Reading a predicted interface on HisH, one replacement at a time

The target is HisH, the bacterial subunit of imidazole glycerol phosphate synthase.

Target sequence: MMIAIIDYNSGNVGSVKNAVERLGFECIVTANAKMILEAEKVIFPGQGRAGSSMEQMKATGLDKVIKSIKNPFLGICLGMQLLSDFSEEDSTKGLSVIEGSVERLDVDLKVPHIGWNKVSLRKIDPLMKGVQDGSFFYFAHSYYFKAKLQNEVAVTNYGRCFASVVHKDNFYGVQFHPEKSGSSGEQLLNNFLNL

Starting binder: NSRPQVKKDGDVLVLKLASVVVKYDKKTRKVRGYLQDEDGNLTLKLEKQMAASATSDEVKAEMANQAINLLLEYFGDKYEDLFKDVFEELQKY

The structures here are computed models, and every statement about binding is a prediction drawn from them, not a measurement.

The first variant is I68S. I68 sits on the binder's first helix, where it makes only light contact with the target's strand residues I114, G115, W116 and Y138. Against the reference, which here is the starting design, the replacement is computed to be unfavorable. S68 keeps no lasting contact with the target. A likely reason is that a small polar side chain offers little to a mostly nonpolar patch. The reference keeps I68.

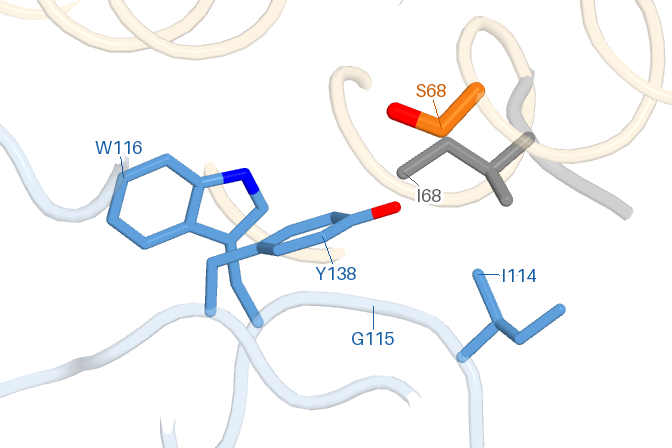
I68S on the binder beside the target's I114, G115, W116 and Y138, with the old side chain in gray, the new one in orange and the target's residues in blue. Each close-up shows one of several predicted models, with close polar atoms joined by dashes; the description keeps to bonds found in a majority of the models.

Next comes E80P, on the binder's second helix. E80 has no lasting contact with the target. This variant, too, is computed to be unfavorable, so E80 stays. P80 does not reach the target either, so the cause is probably indirect: proline fits poorly within a helix, and this helix carries several of the residues that do touch HisH.

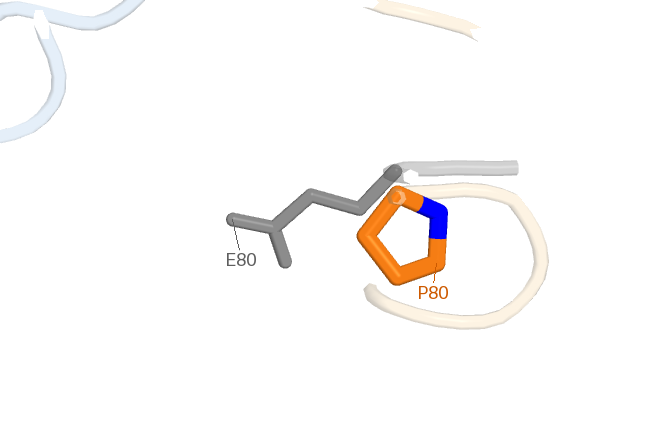
E80P on the binder's second helix, with no target residue close enough to be drawn.

The third variant is N69R, back on the first helix. N69 does no more than graze the target's K110. Here the replacement is computed to be favorable, and R69 is carried forward into the reference. The contacts do not explain it. R69 settles against nothing on the target, and a positive side chain near a lysine is not an obvious gain.

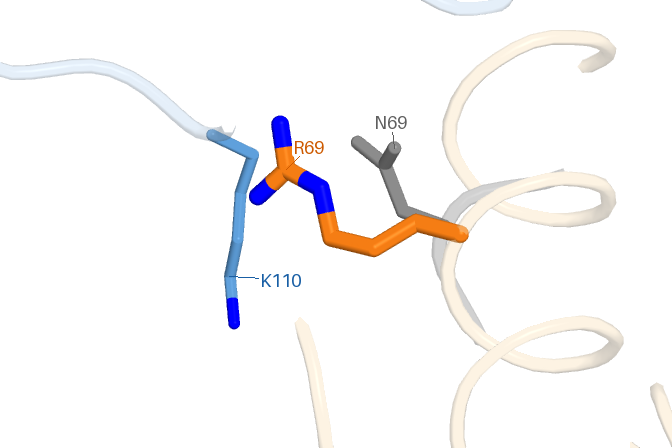
N69R on the binder, near the target's K110.

N65E changes a residue in the middle of the first helix. N65 lies against the target's G115 and W116, and its side chain hydrogen-bonds to the backbone of W116. The variant is computed to be strongly unfavorable, and the reference keeps N65. The model does not place this variant reliably, so its contacts cannot be read. One plausible reason is that glutamate, longer and negatively charged, is a poor stand-in for a compact, neutral amide.

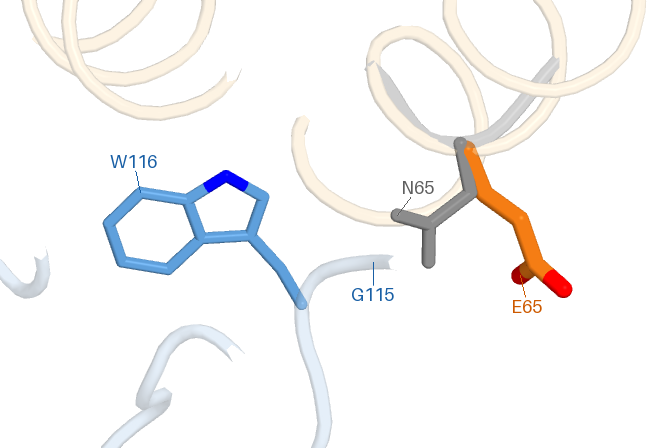
N65E laid onto the earlier design's pose, near the target's G115 and W116.

The following variant joins two replacements on the first helix, A61W + N65L. A61 rests on the target's F136, while N65 has the contacts just described with G115 and W116. Together they are computed to be strongly unfavorable, and neither is kept. Again there is no dependable pose to interpret. Leucine cannot make the side-chain hydrogen bond that N65 makes, and tryptophan is far bulkier than alanine, but this pair cannot show how much each matters.

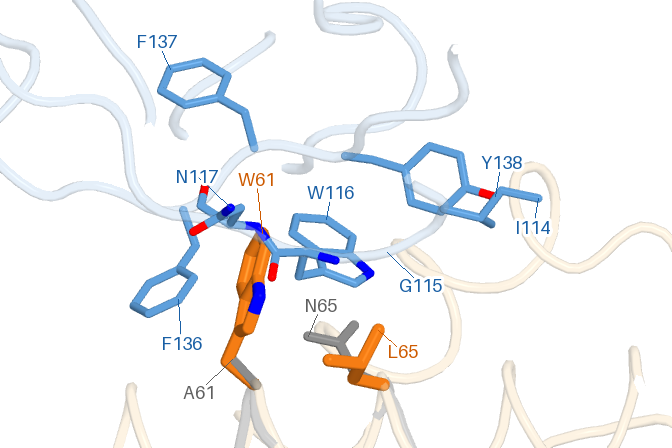
A61W + N65L laid onto the earlier design's pose, near the target's I114, G115, W116, N117, F136, F137 and Y138.

A61Y tests position 61 alone. As before, the A61 being replaced touches the target's F136. The outcome is computed to be strongly unfavorable, so A61 remains. This is instructive, because Y61 actually touches more of the target, reaching both W116 and F136. Elsewhere, though, the binder's E88 loses its contact with the target's G182, including a side-chain hydrogen bond to the G182 backbone. The larger side chain may push the binder out of its earlier placement.

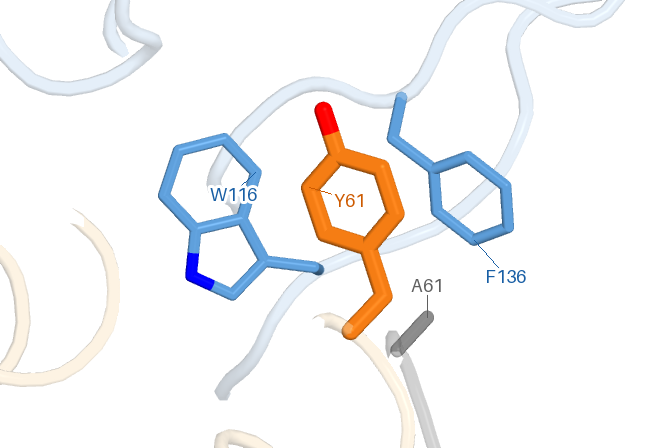
A61Y on the binder, against the target's W116 and F136.

Now two replacements on different helices, E58L + K84D. E58, on the first helix, forms a salt bridge with the target's K118 and also touches F136. K84, on the second, lies against K180 in a target loop. The pair is computed to be strongly unfavorable, and both original residues stay. L58 only skims K118 and F136, while D84 still contacts K180. Losing the charge that pairs with K118 is a reasonable suspect, though the pair alone cannot settle it.

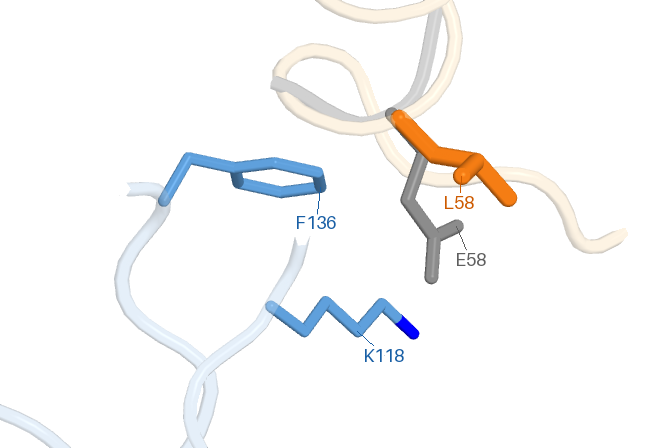
E58L, from the variant E58L + K84D, near the target's K118 and F136.

E88I replaces a charged residue on the second helix. E88 sits against the target's G182 and hydrogen-bonds to its backbone through the side chain. The replacement is computed to be favorable despite giving up that hydrogen bond, and I88 joins the reference. I88 stays against G182 and adds contact with W116. A nonpolar side chain probably suits the neighborhood of that large aromatic ring better than a charged one.

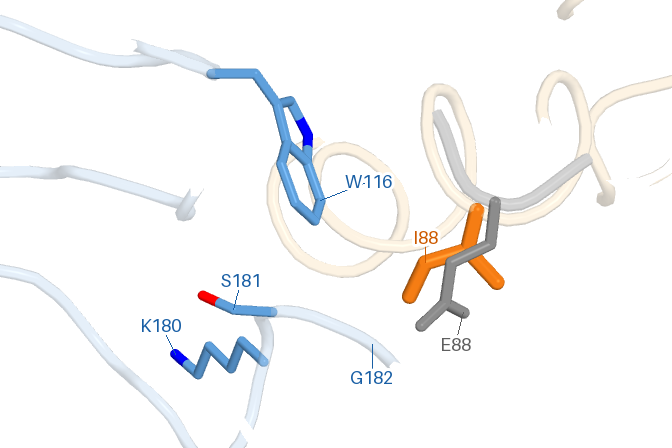
E88I on the binder, near the target's W116, K180, S181 and G182.

I68N returns to the position on the first helix where I68 lightly touches the target's I114, G115, W116 and Y138. It is computed to be strongly unfavorable, and I68 is retained. N68 holds no lasting contact. The binder's L72 also comes away from I114, and the backbone of its F83 loses a hydrogen bond to W116. As with serine, a polar side chain seems poorly matched to this surface.

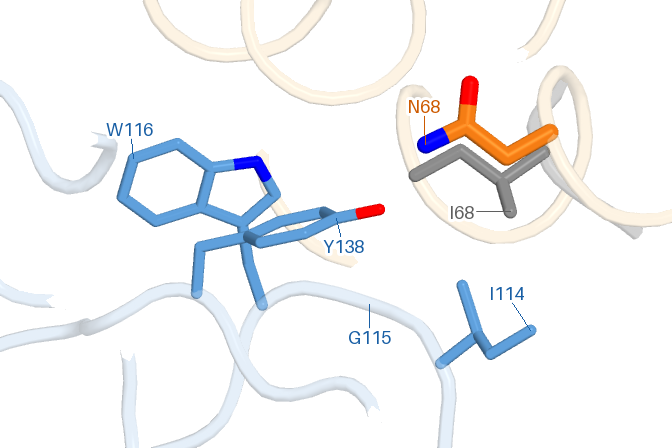
I68N on the binder, near the target's I114, G115, W116 and Y138.

E58D shortens the side chain that holds the salt bridge to the target's K118 and rests on F136. This one is computed to be neutral, about level with the reference, which keeps E58. D58 preserves the salt bridge but no longer settles against F136. The shared feature is the negative charge, which is probably what matters most beside a lysine.

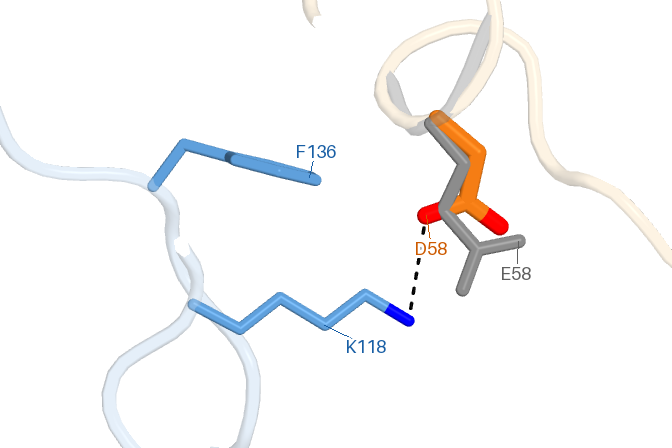
E58D on the binder, near the target's K118 and F136.

E58M, at the same position, swaps the acid for a neutral side chain that is still fairly long. E58's partners are again K118, through the salt bridge, and F136. The variant is computed to be strongly unfavorable, so E58 stays. M58 keeps its place against F136 but loses K118. Set beside the aspartate result, this strengthens the inference that the charge counts for more here than nonpolar contact.

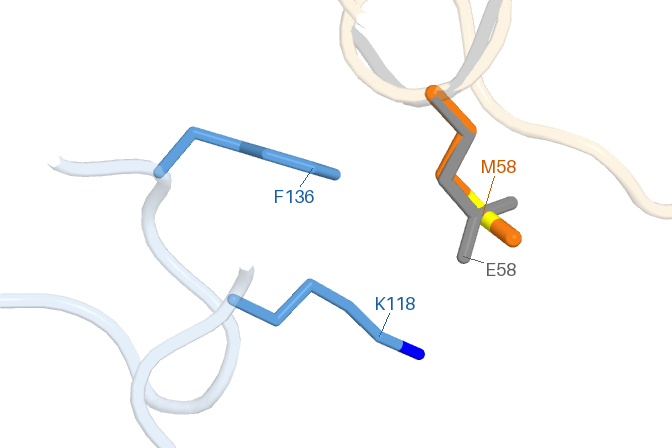
E58M on the binder, near the target's K118 and F136.

K84S + V86L makes two replacements on the second helix. K84 lies against the target's K180, and V86 has no lasting contact with the target. The pair is computed to be favorable, and S84 and L86 both enter the reference. S84 touches Y138 as well as K180, while L86 still does not contact the target. Moving a positive charge away from K180 may help, but the two replacements are never separated. The gain also comes despite two losses: L72 leaves I114, and F83's backbone hydrogen bond to W116 disappears.

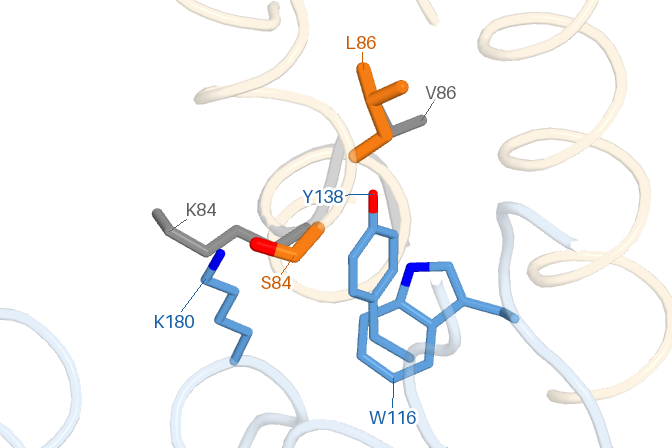
K84S + V86L on the binder, near the target's W116, Y138 and K180.

I68F puts a larger, still nonpolar side chain where I68 makes its light contacts with I114, G115, W116 and Y138. The result is computed to be strongly unfavorable, and I68 holds its place. F68 gains firmer contact with I114 and G115, and S84's backbone picks up a hydrogen bond to W116. In exchange, N65 loses its contact with G115 and W116, and F83 leaves I114. The extra bulk probably displaces neighbors that were already well placed.

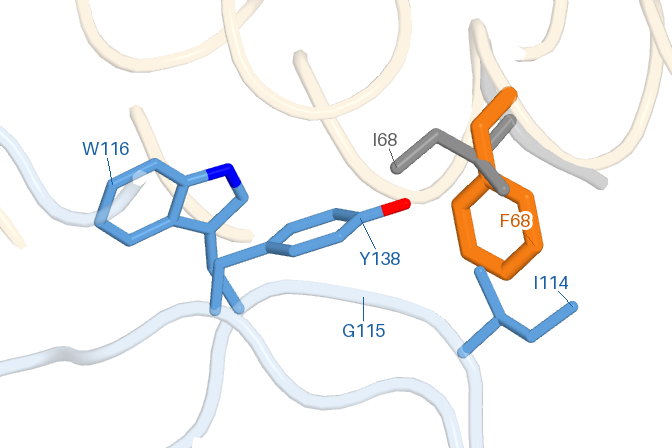
I68F on the binder, near the target's I114, G115, W116 and Y138.

S84W + I88H changes two contact residues on the second helix. S84 touches the target's Y138 and K180, and I88 touches W116 and G182. Together the replacements are computed to be strongly unfavorable, and neither is carried forward. W84 keeps both of its predecessor's partners, but H88 has no lasting contact. The loss of nonpolar contact at 88 is a possible reason, although the added bulk at 84 cannot be excluded.

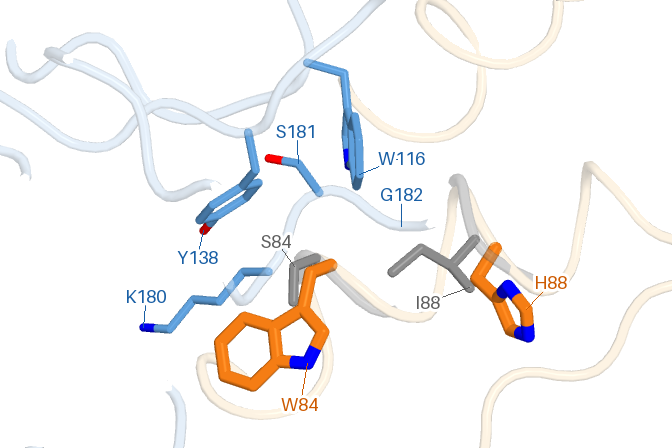
S84W + I88H on the binder, near the target's W116, Y138, K180, S181 and G182.

F87Y is a small change, adding one hydroxyl to an aromatic ring. F87, on the second helix, rests against the target's W116 and F136. The variant is computed to be neutral, and F87 stays in the reference. Y87 touches the same two residues, which suggests that the aromatic ring does most of the work and that the hydroxyl is tolerated.

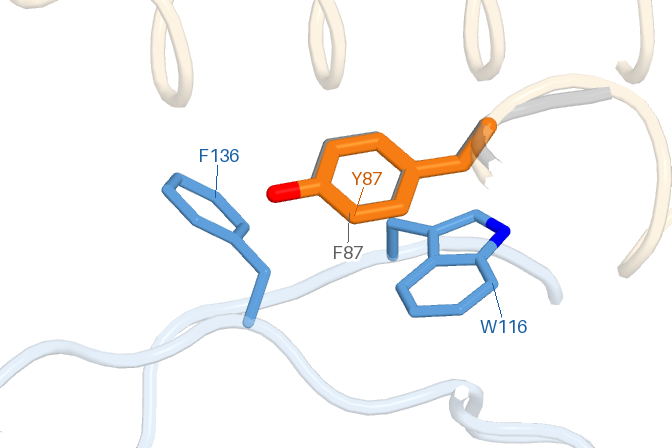
F87Y on the binder, against the target's W116 and F136.

I88V trims the side chain that lies against the target's W116 and G182. No real change is computed here either: the variant is neutral, and the reference keeps I88. V88 still contacts W116 but lets go of G182. Both residues are nonpolar and branched, so that character next to W116 may matter more than the exact size.

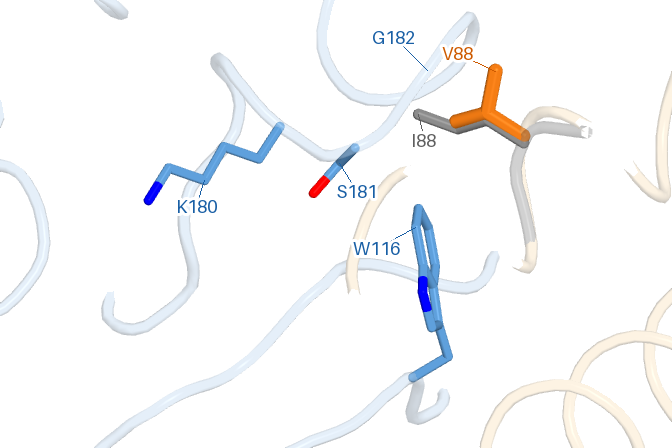
I88V on the binder, near the target's W116, K180, S181 and G182.

A64G + S84F touches both helices. A64, on the first, only brushes the target's W116, while S84, on the second, contacts Y138 and K180. The pair is computed to be strongly unfavorable, and the reference keeps A64 and S84. G64 makes no lasting contact. F84 meets K180 and G182 but not Y138, while F87 loses F136 and I88 loses both W116 and G182. A bulky ring at 84 could be crowding its neighbors, but glycine also tends to loosen a helix, and the two effects are not separated.

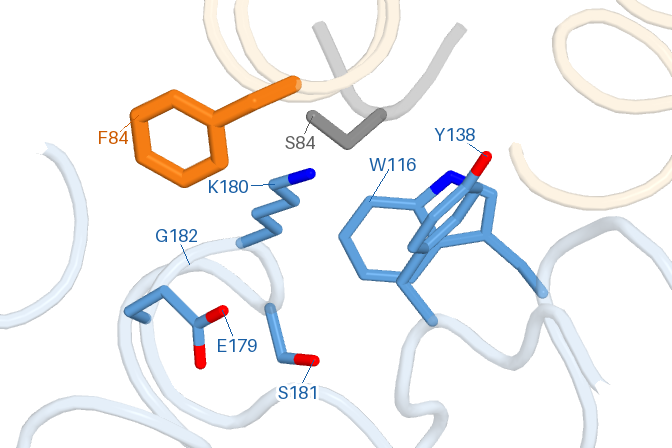
S84F, from the variant A64G + S84F, near the target's W116, Y138, E179, K180, S181 and G182.

I88Y places a large aromatic side chain where I88 contacts the target's W116 and G182. It is computed to be unfavorable, and I88 remains. Y88 finds no lasting contact with the target, although I68 now rests more firmly on I114. Tyrosine is probably too large, or too polar, to take over isoleucine's place.

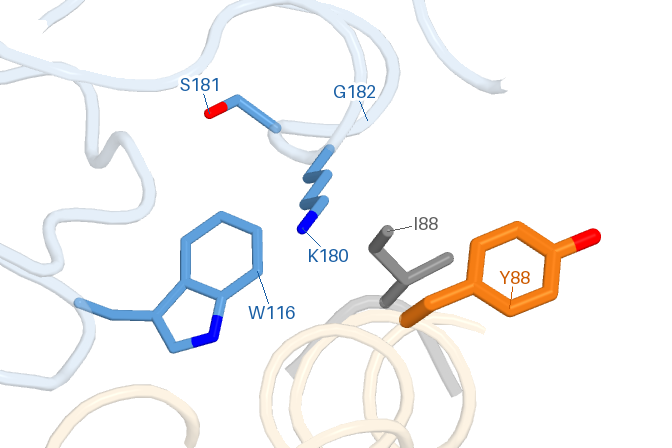
I88Y on the binder, near the target's W116, K180, S181 and G182.

The overall best design is therefore the reference as it stood after K84S + V86L. It carries N69R, E88I, K84S and V86L, and is computed to be strongly favorable compared with the starting design.

Final binder: NSRPQVKKDGDVLVLKLASVVVKYDKKTRKVRGYLQDEDGNLTLKLEKQMAASATSDEVKAEMANQAIRLLLEYFGDKYEDLFSDLFIELQKY

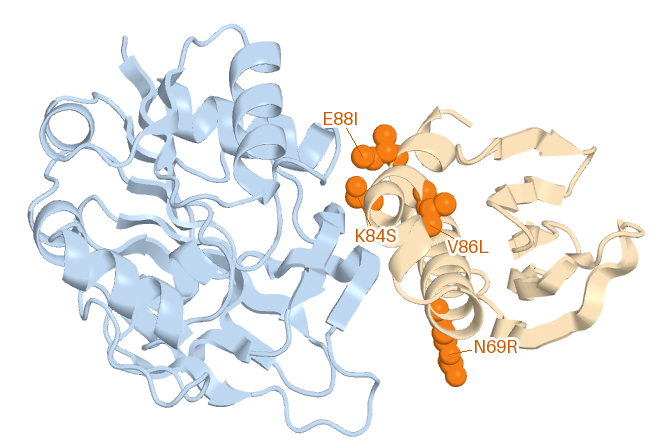
The whole final complex, with the target in pale blue, the binder in pale orange, and the side chains that differ from the start shown as orange spheres.

What does this target want from a binder? The predictions favor two helices that set nonpolar and aromatic side chains against I114, W116, F136 and Y138, with a negative charge facing K118.

On the first helix, position 58 calls for an acid: glutamate and aspartate are level, and methionine is much worse. Position 61 favors a small residue, since tyrosine costs a great deal even while touching more of the target. Position 65 favors asparagine, which reaches the backbone of W116; glutamate fails badly there, and leucine was tried only alongside A61W. Position 68 favors isoleucine over serine, asparagine and phenylalanine, so both polarity and extra bulk look risky.

On the second helix, position 87 wants an aromatic ring, with or without a hydroxyl. Position 88 favors isoleucine or valine over glutamate and tyrosine. Serine at 84 arrived with V86L, and the bulky rings tried at 84 came with other changes, so a preference for a small side chain there is only suggestive. D57 and F83 also touch the target in the final model, but neither was varied.

The predictions also advise against proline at position 80, even though that residue never meets the target. The benefit of N69R remains unexplained. Above all, new contacts are not a reliable sign of improvement: Y61 and F68 both gain some, yet both variants are predicted to bind much less well, with established contacts lost elsewhere.